User: What is the target?

Reply: It is bacterial BioD, the ATP-dependent dethiobiotin synthetase of biotin biosynthesis.

User: Here are the sequences.

Target: MLALRVMVAGIGTDVGKTVVSAVLTTALQGDYWKPIQCGSEELSDSNAMKQLLDPSKHCIHTPSYSLPMPCSPHQAARFANVRIDPCAIQPPVTDRPLIIEGVGGICVPLDEEVLTLDLFQGWNCIWVVVSKNYLGSINHTLLTIDVLKNRSIPLLGLVFNGEANKEAESVILKMTNLPMLGRMLLERKINFNTIQRYAEQWSPQMTRLIH

Starting 70-residue minibinder: MTVEELEARVRRLERELAEAIERDGSPDSPAARALRRDLFIARGMLRNARPQGSFATSAEEFLAAYRESQ

Predicted structure:
């Protein structure tokens, strides 16, 4: 039986990958895994996920690496005097859909020769790209999608996060020919109830695309 | 590099890794770690060079394989 693995990639850092991952984990009744965590455990994405998900329904799998410095993996590894072994980073085994959260954008070094993209591409995932509206985000979104397409990576679609920008979103969808899987609006508070509401909104489309 | 050359490179690295592990008595020796890394890179290059013999390359192909396996 082939497991469903969904890679959640972003056009950059701080675009909302964690919140989108929580929504997808809930909507797909899956598990969550961030392979490489950089920064403090207190502020970790895995720890944030504990506040967003029902722990009786979803497993939050332990990162393969937790590196204290809040920077790119290769810098964090150097600071910690750790050599990241890409072969040792493997998706956890689960019977549920696995939502895998990426690190920063897609062209992020693990070291001087290997990108996170090179690692993630080896796991047989379908990919979701998270785009956030900001000055230059159209360019960053189109570049991200172009890189993924040139690597023949299967793309499920785009999720837009933050304040709506209809013109930017429309041109991105037209030029990439990708579906919009969902949109997260600017929210006063992002908590468990927020995630449940978005998961209910996105679930019908997810069910149609996947099943 | 051709698919055939990449396949040969992967086989060579696999053999060299096995030899390094046996020689050094550890999968974590500096030689073994370097070879695993080279092997990881070579396998990635091979995957990109032969999309038909690798993972699904479109969402439609991916989801079709997933549904069939359920």
């Amino acid at each position: 039986m082939l497991a469903l693995r969904v890679m959640v990639a972003g056009i950059g850092t701080d675009v909302g990958k964690t919140v989108v991952s929580a929504v997808l984990t809930t909507a797909l009744q899956g598990d969550y895994w961030k392979p490489i965590q950089c920064g403090s455990e207190e502020l970790s994405d895995s720890n944030a996920m504990k506040q967003l998900l029902d722990p009786s329904k979803h497993c939050i799998h332990t990162p393969s690496y937790s590196l204290p410095m809040p920077c790119s993996p290769h810098q964090a590894a150097r600071f910690a005097n750790v050599r990241i072994d890409p072969c040792a980073i493997q998706p956890p085994v689960t019977d549920r859909p696995l939502i895998i959260e990426g690190v920063g954008g897609i062209c992020v070094p693990l070291d001087e020769e290997v990108l996170t993209l090179d690692l993630f591409q080896g796991w047989n995932c379908i990919w979701v790209v998270v785009s956030k509206n900001y000055l230059g985000s159209i360019n960053h979104t189109l570049l991200t999608i172009d890189v993924l397409k040139n690597r023949s990576i299967p793309l499920l679609g785009l999720v837009f996060n933050g304040e709506a920008n209809k013109e930017a979103e429309s041109v991105i969808l037209k030029m990439t020919n990708l579906p919009m899987l969902g949109r997260m609006l600017l929210e006063r508070k992002i908590n468990f109830n927020t995630i449940q509401r978005y998961a209910e909104q996105w679930s019908p489309q997810m069910t149609r695309l996947i099943h | 590099m051709t698919v055939e050359e990449l396949e040969a490179r992967v086989r060579r690295l696999e053999r060299e890794l096995a030899e390094a592990i046996e020689r050094d008595g550890s999968p974590d020796s500096p030689a073994a770690r370097a070879l695993r890394r080279d092997l990881f890179i070579a396998r990635g290059m091979l995957r990109n060079a032969r999309p038909q013999g690798s993972f699904a390359t479109s969402a439609e192909e991916f989801l079709a394989a997933y549904r069939e396996s359920q």

Where does the binder sit?

Reply: All structures and outcomes here are computed, not measured. The binder's second helix lays F40 against target P86, C87, V114, D118 and L119, while its R36 and R37 form salt bridges with nearby acidic residues. A binder loop passes target G122, N124 and S152, and the third helix covers target I126, P154 and both ends of the target chain. Each candidate is compared with the parent, meaning the best design so far.

User: Would the A59F candidate bind better or worse than the parent?

Reply: Worse, by prediction. Binder A59, in the third helix, only grazes target I126, P154, L155 and L156. With phenylalanine there is no reliable placement of the binder, perhaps because the ring needs more room than is available. Alanine stays.

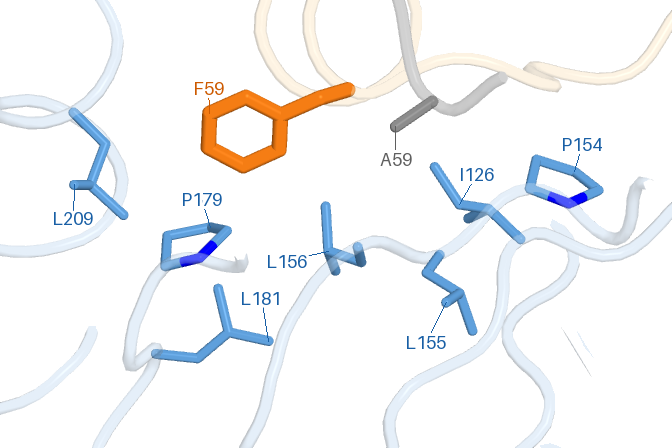
A59F near target I126, P154, L155 and L156, with the old side chain gray, the new one orange and target residues blue. In every panel, a dashed line is a polar contact in that particular model; some don't hold up in repeat predictions, and the text doesn't count them.

User: Evaluate the effect of F62L on affinity.

Reply: No discernible effect is predicted, so the parent stands. Binder F62, in the third helix, rests against target N124, C125, I126 and P154. Leucine keeps only I126 and P154, and binder N48 and F55 lose contacts too. New packing by binder A59, L63 and R67 may compensate.

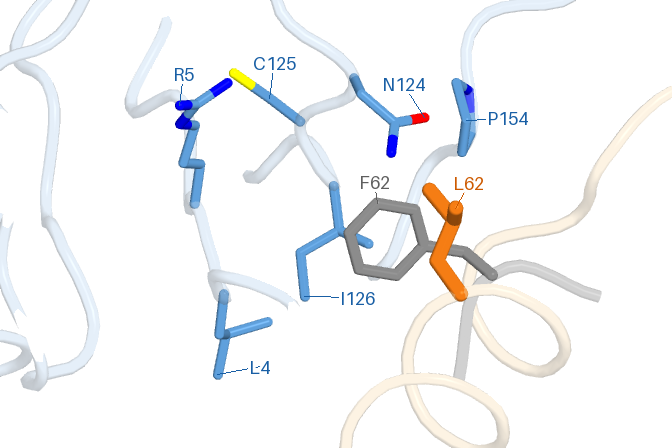
F62L beside target N124, C125, I126 and P154.

User: Would one anticipate a drop in predicted binding from R37Y and F62Y together?

Reply: No, better binding is predicted, and this becomes the parent. In the second helix, binder Y37 replaces salt bridges to target D111 and E113 with hydrogen bonds, and lies against target P86, D111 and V114. Binder Y62 keeps the old ring's contacts, adds target L4 and hydrogen-bonds to the backbone of target R5. Tyrosine offers both a packing surface and a polar tip, but neither swap can be credited alone.

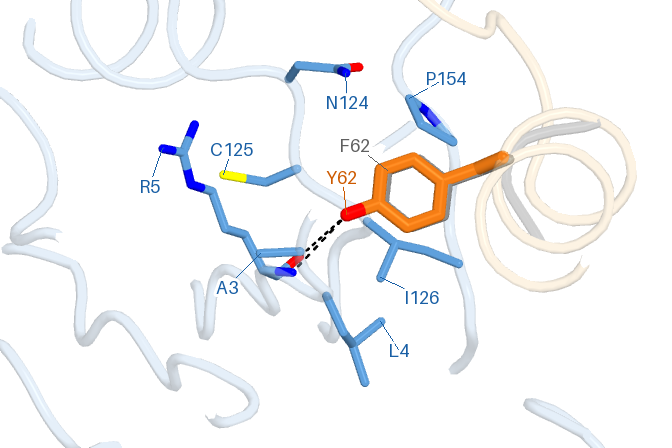
F62Y among target L4, R5, N124, C125, I126 and P154.

User: True or false: Y62L would boost affinity.

Reply: False; predicted affinity goes down, and tyrosine stays. Leucine still reaches target I126 and P154, but gives up L4, N124, C125 and the bond to the R5 backbone. Since leucine roughly matches phenylalanine yet trails tyrosine, the hydroxyl probably helps, although those comparisons involve different parents.

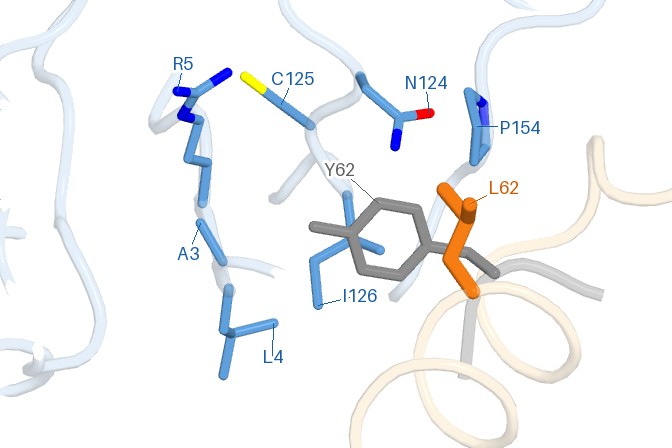
Y62L with target L4, R5, N124, C125, I126 and P154.

User: Would T57I plus R67V likely compromise the binder's hold?

Reply: Yes, the predicted hold is far weaker, so neither is kept. In the parent, loop residue T57 touches target S152, and third-helix R67 hydrogen-bonds to the backbone of target L209, I210 and H211. A valine side chain cannot make such bonds. Still, the candidate has no trustworthy pose, and the two effects cannot be separated.

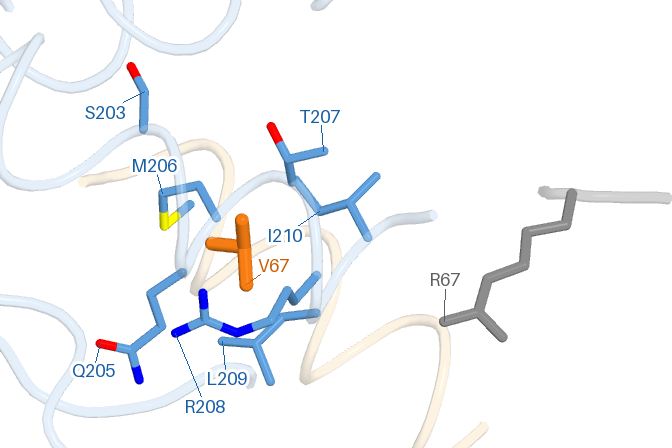
R67V overlaid on the parent's pose, near target R208, L209 and I210.

User: Would S69Y bind better or worse than the parent?

Reply: Far worse, in the prediction, so serine stays. Binder S69, at the end of the third helix, sits against target M1 and L2. A bulky ring may not fit there, but without a dependable pose that remains a guess.

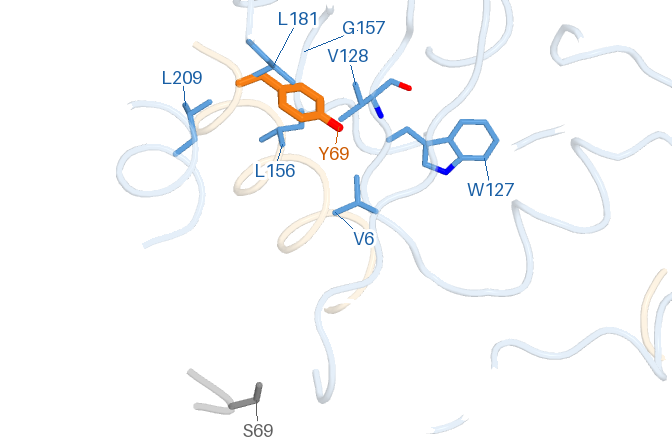
S69Y overlaid on the parent's pose, with target V6, W127, V128 and L156.

User: Evaluate the effect of F55Y on affinity.

Reply: Computed affinity is about level, and the parent is unchanged. Either ring in this binder loop lies against target G122 and N124. Tyrosine adds a hydrogen bond to the target G122 backbone, which may only repay the cost of taking its hydroxyl out of water.

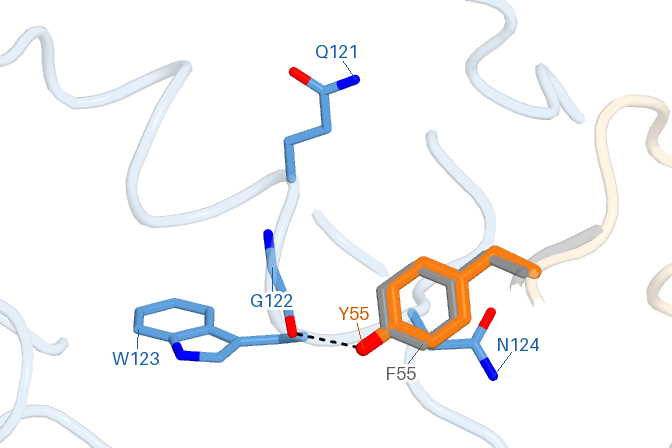
F55Y beside target Q121, G122, W123 and N124.

User: Would S58L be expected to bind less well than the parent?

Reply: Yes, it is predicted to bind much less well, and the swap is dropped. Binder S58 only brushes target P154, and the candidate cannot be placed with confidence, so contacts do not explain the loss. A serine just before a helix often caps it, a role leucine could not fill.

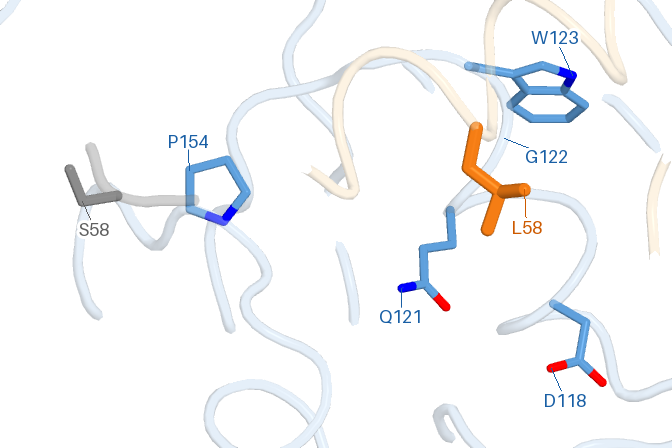
S58L overlaid on the parent's pose, with target D118, Q121, G122, W123 and P154.

User: True or false: A56P would boost affinity.

Reply: True, predicted affinity goes up, and P56 joins the parent. Both alanine and proline at this loop position merely skim target N124, S152 and P154, so no new contact accounts for the gain. Proline restricts the backbone and may hold the loop in a shape suited to binding.

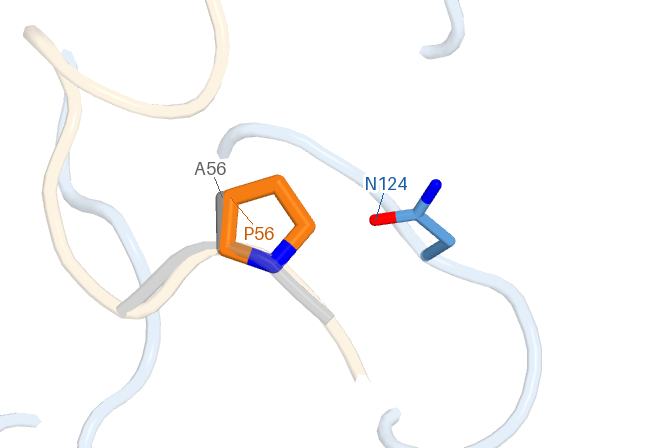
A56P near target N124.

User: Would Q70K likely compromise the hold?

Reply: Unlikely; the modelled hold stays about the same, and glutamine remains. At the binder's tip, Q70 touches target M1 and hydrogen-bonds to the target L2 backbone. Lysine hardly reaches M1, but binder R67 gains a bond to the target H211 backbone, possibly offsetting the loss.

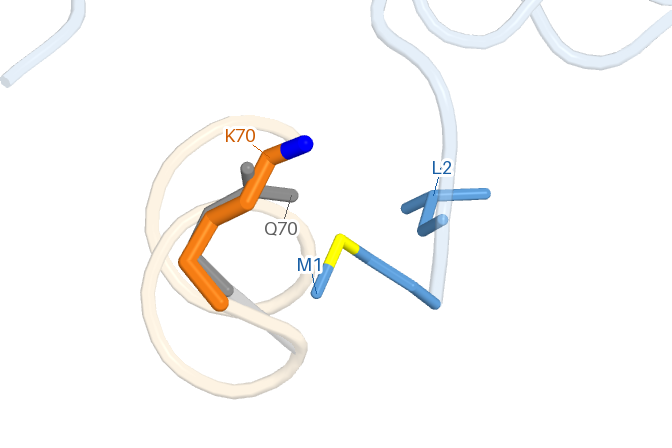
Q70K beside target M1 and L2.

User: Would a candidate with Y37F and Y66L bind better or worse?

Reply: It is predicted to bind far worse, so both tyrosines stay. Binder Y37 packs against target P86, D111 and V114 and hydrogen-bonds to D111, while third-helix Y66 spans target L2, A3, L4 and I210. The candidate has no convincing pose. Losing the first residue's hydroxyl, the second's broad ring, or both could be responsible.

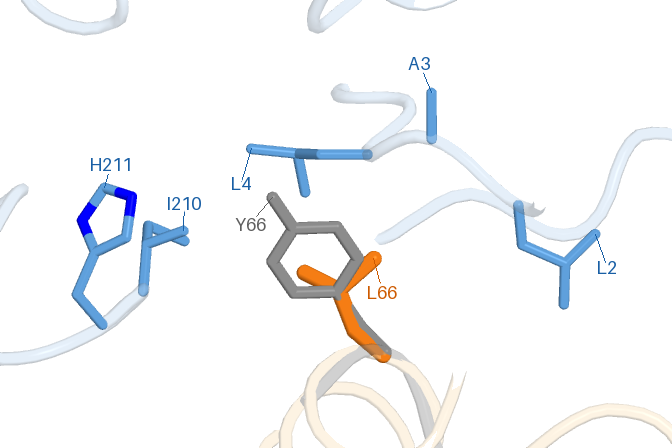
Y66L among target L2, A3, L4, I210 and H211.

User: Evaluate the combined effect of F40Y and T57N.

Reply: Predicted affinity falls sharply, and neither is kept. Binder Y40 retains target P86, C87 and L119 but loses V114, while binder N57 still touches target S152. Elsewhere, binder R36 loses its salt bridge to target D85, and binder R47 and N48 let go of target Q121. A hydroxyl may suit that greasy patch poorly, or asparagine may disturb the loop.

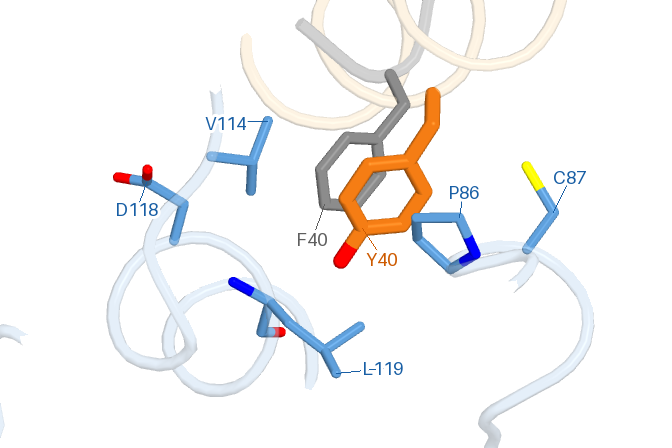
F40Y against target P86, C87, V114, D118 and L119.

User: Would one anticipate lower predicted affinity with D38E?

Reply: No, comparable binding is predicted, and aspartate stays. Neither acid at this second-helix position makes lasting contact with the target, and the charge is preserved. Binder Q70 loses its contact with target M1 at no evident cost.

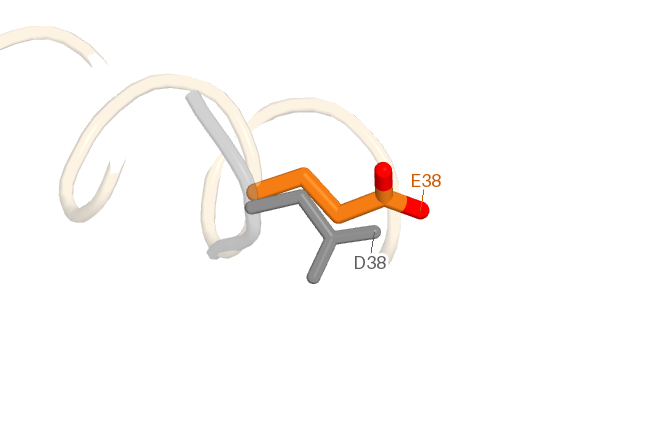
D38E, with no target residue close enough to be drawn.

User: True or false: T57V would boost affinity.

Reply: False; computed affinity drops steeply, so threonine stays. Binder T57 rests on target S152, whereas the valine candidate has no reliable pose. Valine is nearly the same shape, which suggests that the hydroxyl matters, perhaps in organizing the loop. That would fit the candidates carrying isoleucine or asparagine here, though each has a second swap.

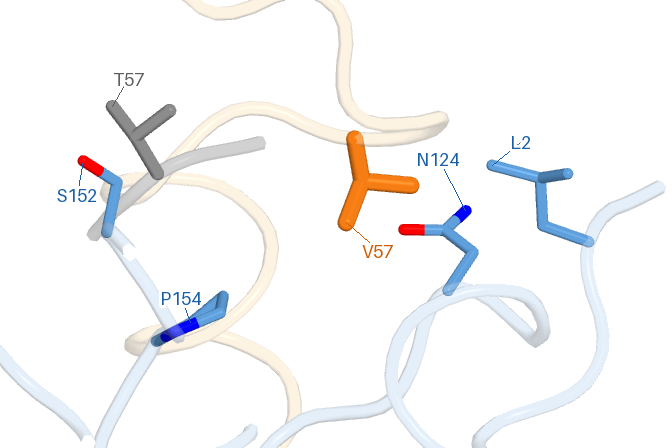
T57V overlaid on the parent's pose, near target L2, N124, S152 and P154.

User: Would Q70R likely compromise the hold?

Reply: Unlikely; the hold is expected to stay level, and the parent stands. Arginine exchanges glutamine's contacts with target M1 and L2 for a hydrogen bond to target H211. As with lysine, the binder's tip seems tolerant of long polar side chains.

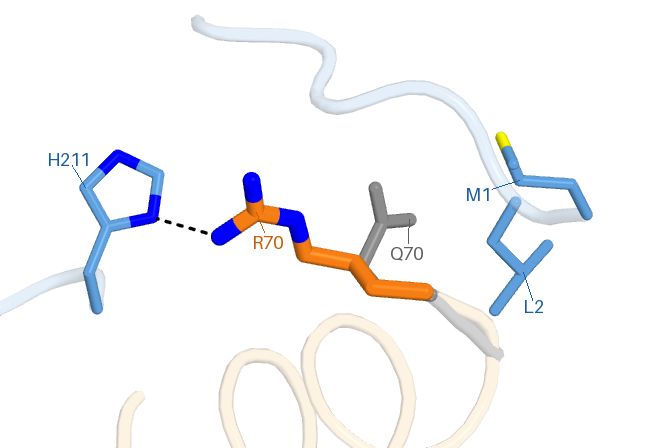
Q70R with target M1, L2 and H211.

User: Would Q52D bind better or worse than the parent?

Reply: Better, by prediction, making it the new parent. Neither residue at this loop position steadily touches the target, but contacts along the second helix shift. Binder R36 switches its salt bridge from target D85 to E113. Binder Y37 leaves target P86 and D111 to pack against and hydrogen-bond with target D118. Aspartate may act through the loop's shape or charge; the contacts do not reveal how.

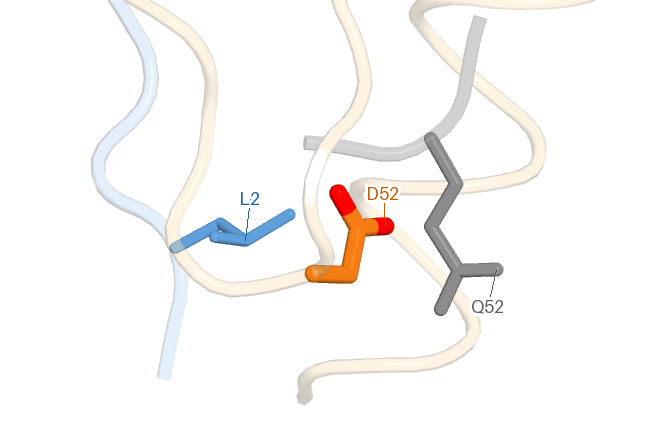
Q52D near target L2, with the earlier binder overlaid on the candidate's pose.

User: Evaluate the effect of Y37R on affinity.

Reply: Predicted affinity increases greatly, and the swap is carried forward. In the parent, Y37 hydrogen-bonds to target D118 and R151. Arginine instead lies along target L115 and D118 and forms a salt bridge with D118, apparently outweighing the like charge of target R151 nearby. Binder I41 also gains contact with target Q121. This restores the starting residue with a different acidic partner, so its value probably depends on how the helix sits.

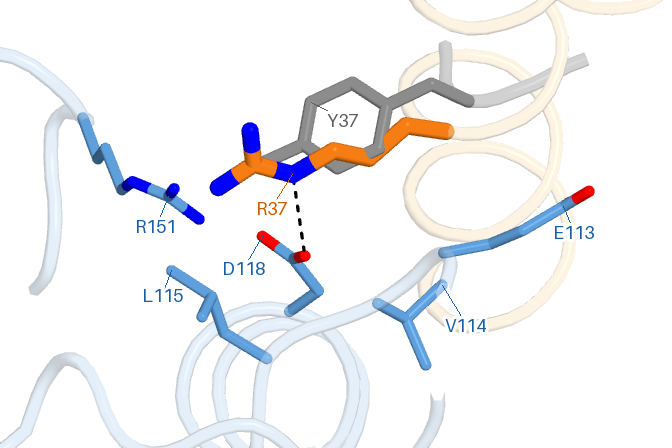
Y37R among target E113, V114, L115, D118 and R151.

User: Would L63M be expected to bind less well?

Reply: No, similar binding is expected, and leucine stays. Both side chains reach from the third helix to target I126 and I210, so either hydrophobic shape seems adequate. Binder Y66 loses contact with target H211 without a clear penalty.

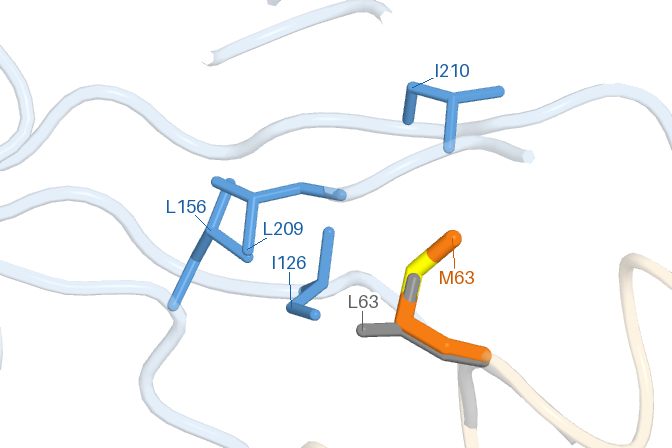
L63M beside target I126, L156, L209 and I210.

User: Which design is best overall?

Reply: The one carrying Q52D, A56P and F62Y, with position 37 back at arginine. It is predicted to bind far better than the start, and its interface is modelled with confidence.

Final binder: MTVEELEARVRRLERELAEAIERDGSPDSPAARALRRDLFIARGMLRNARPDGSFPTSAEEYLAAYRESQ

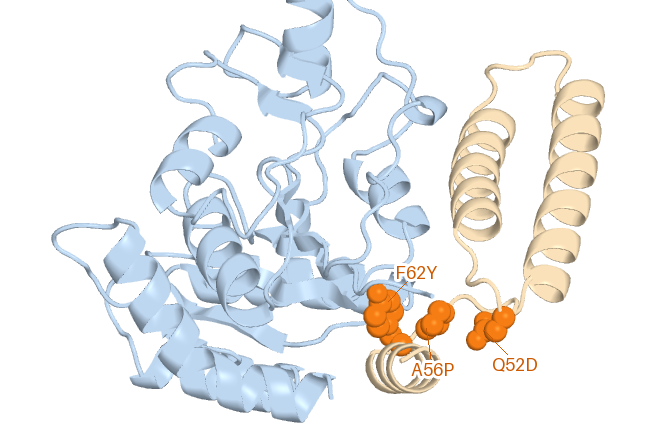
The whole final complex, with the target pale blue, the binder pale orange and side chains that differ from the start as orange spheres.

User: What does this target want from a binder?

Reply: The predictions favor hydrophobic packing bordered by well-placed polar groups. On the binder's second helix, that means F40 on the patch around target P86, V114 and L119, with arginines at 36 and 37 meeting target E113 and D118. Binder N48 adds hydrogen bonds around target R5, G122 and N124.

On the third helix, they favor tyrosine at 62, which covers target L4, I126 and P154 and bonds to the target R5 backbone. Leucine or methionine serves at binder 63. Binder Y66 rests on target L4 and I210, and binder R67 bonds to the backbone at the target's C-terminus, though neither is tested alone.

In the binder's loop, they favor aspartate at 52, an aromatic ring at 55, proline at 56 and threonine at 57, so even residues with little target contact matter. They argue against valine at 57, against bulky replacements for binder S58, A59 or S69, and against the pairs T57I with R67V, Y37F with Y66L, and F40Y with T57N.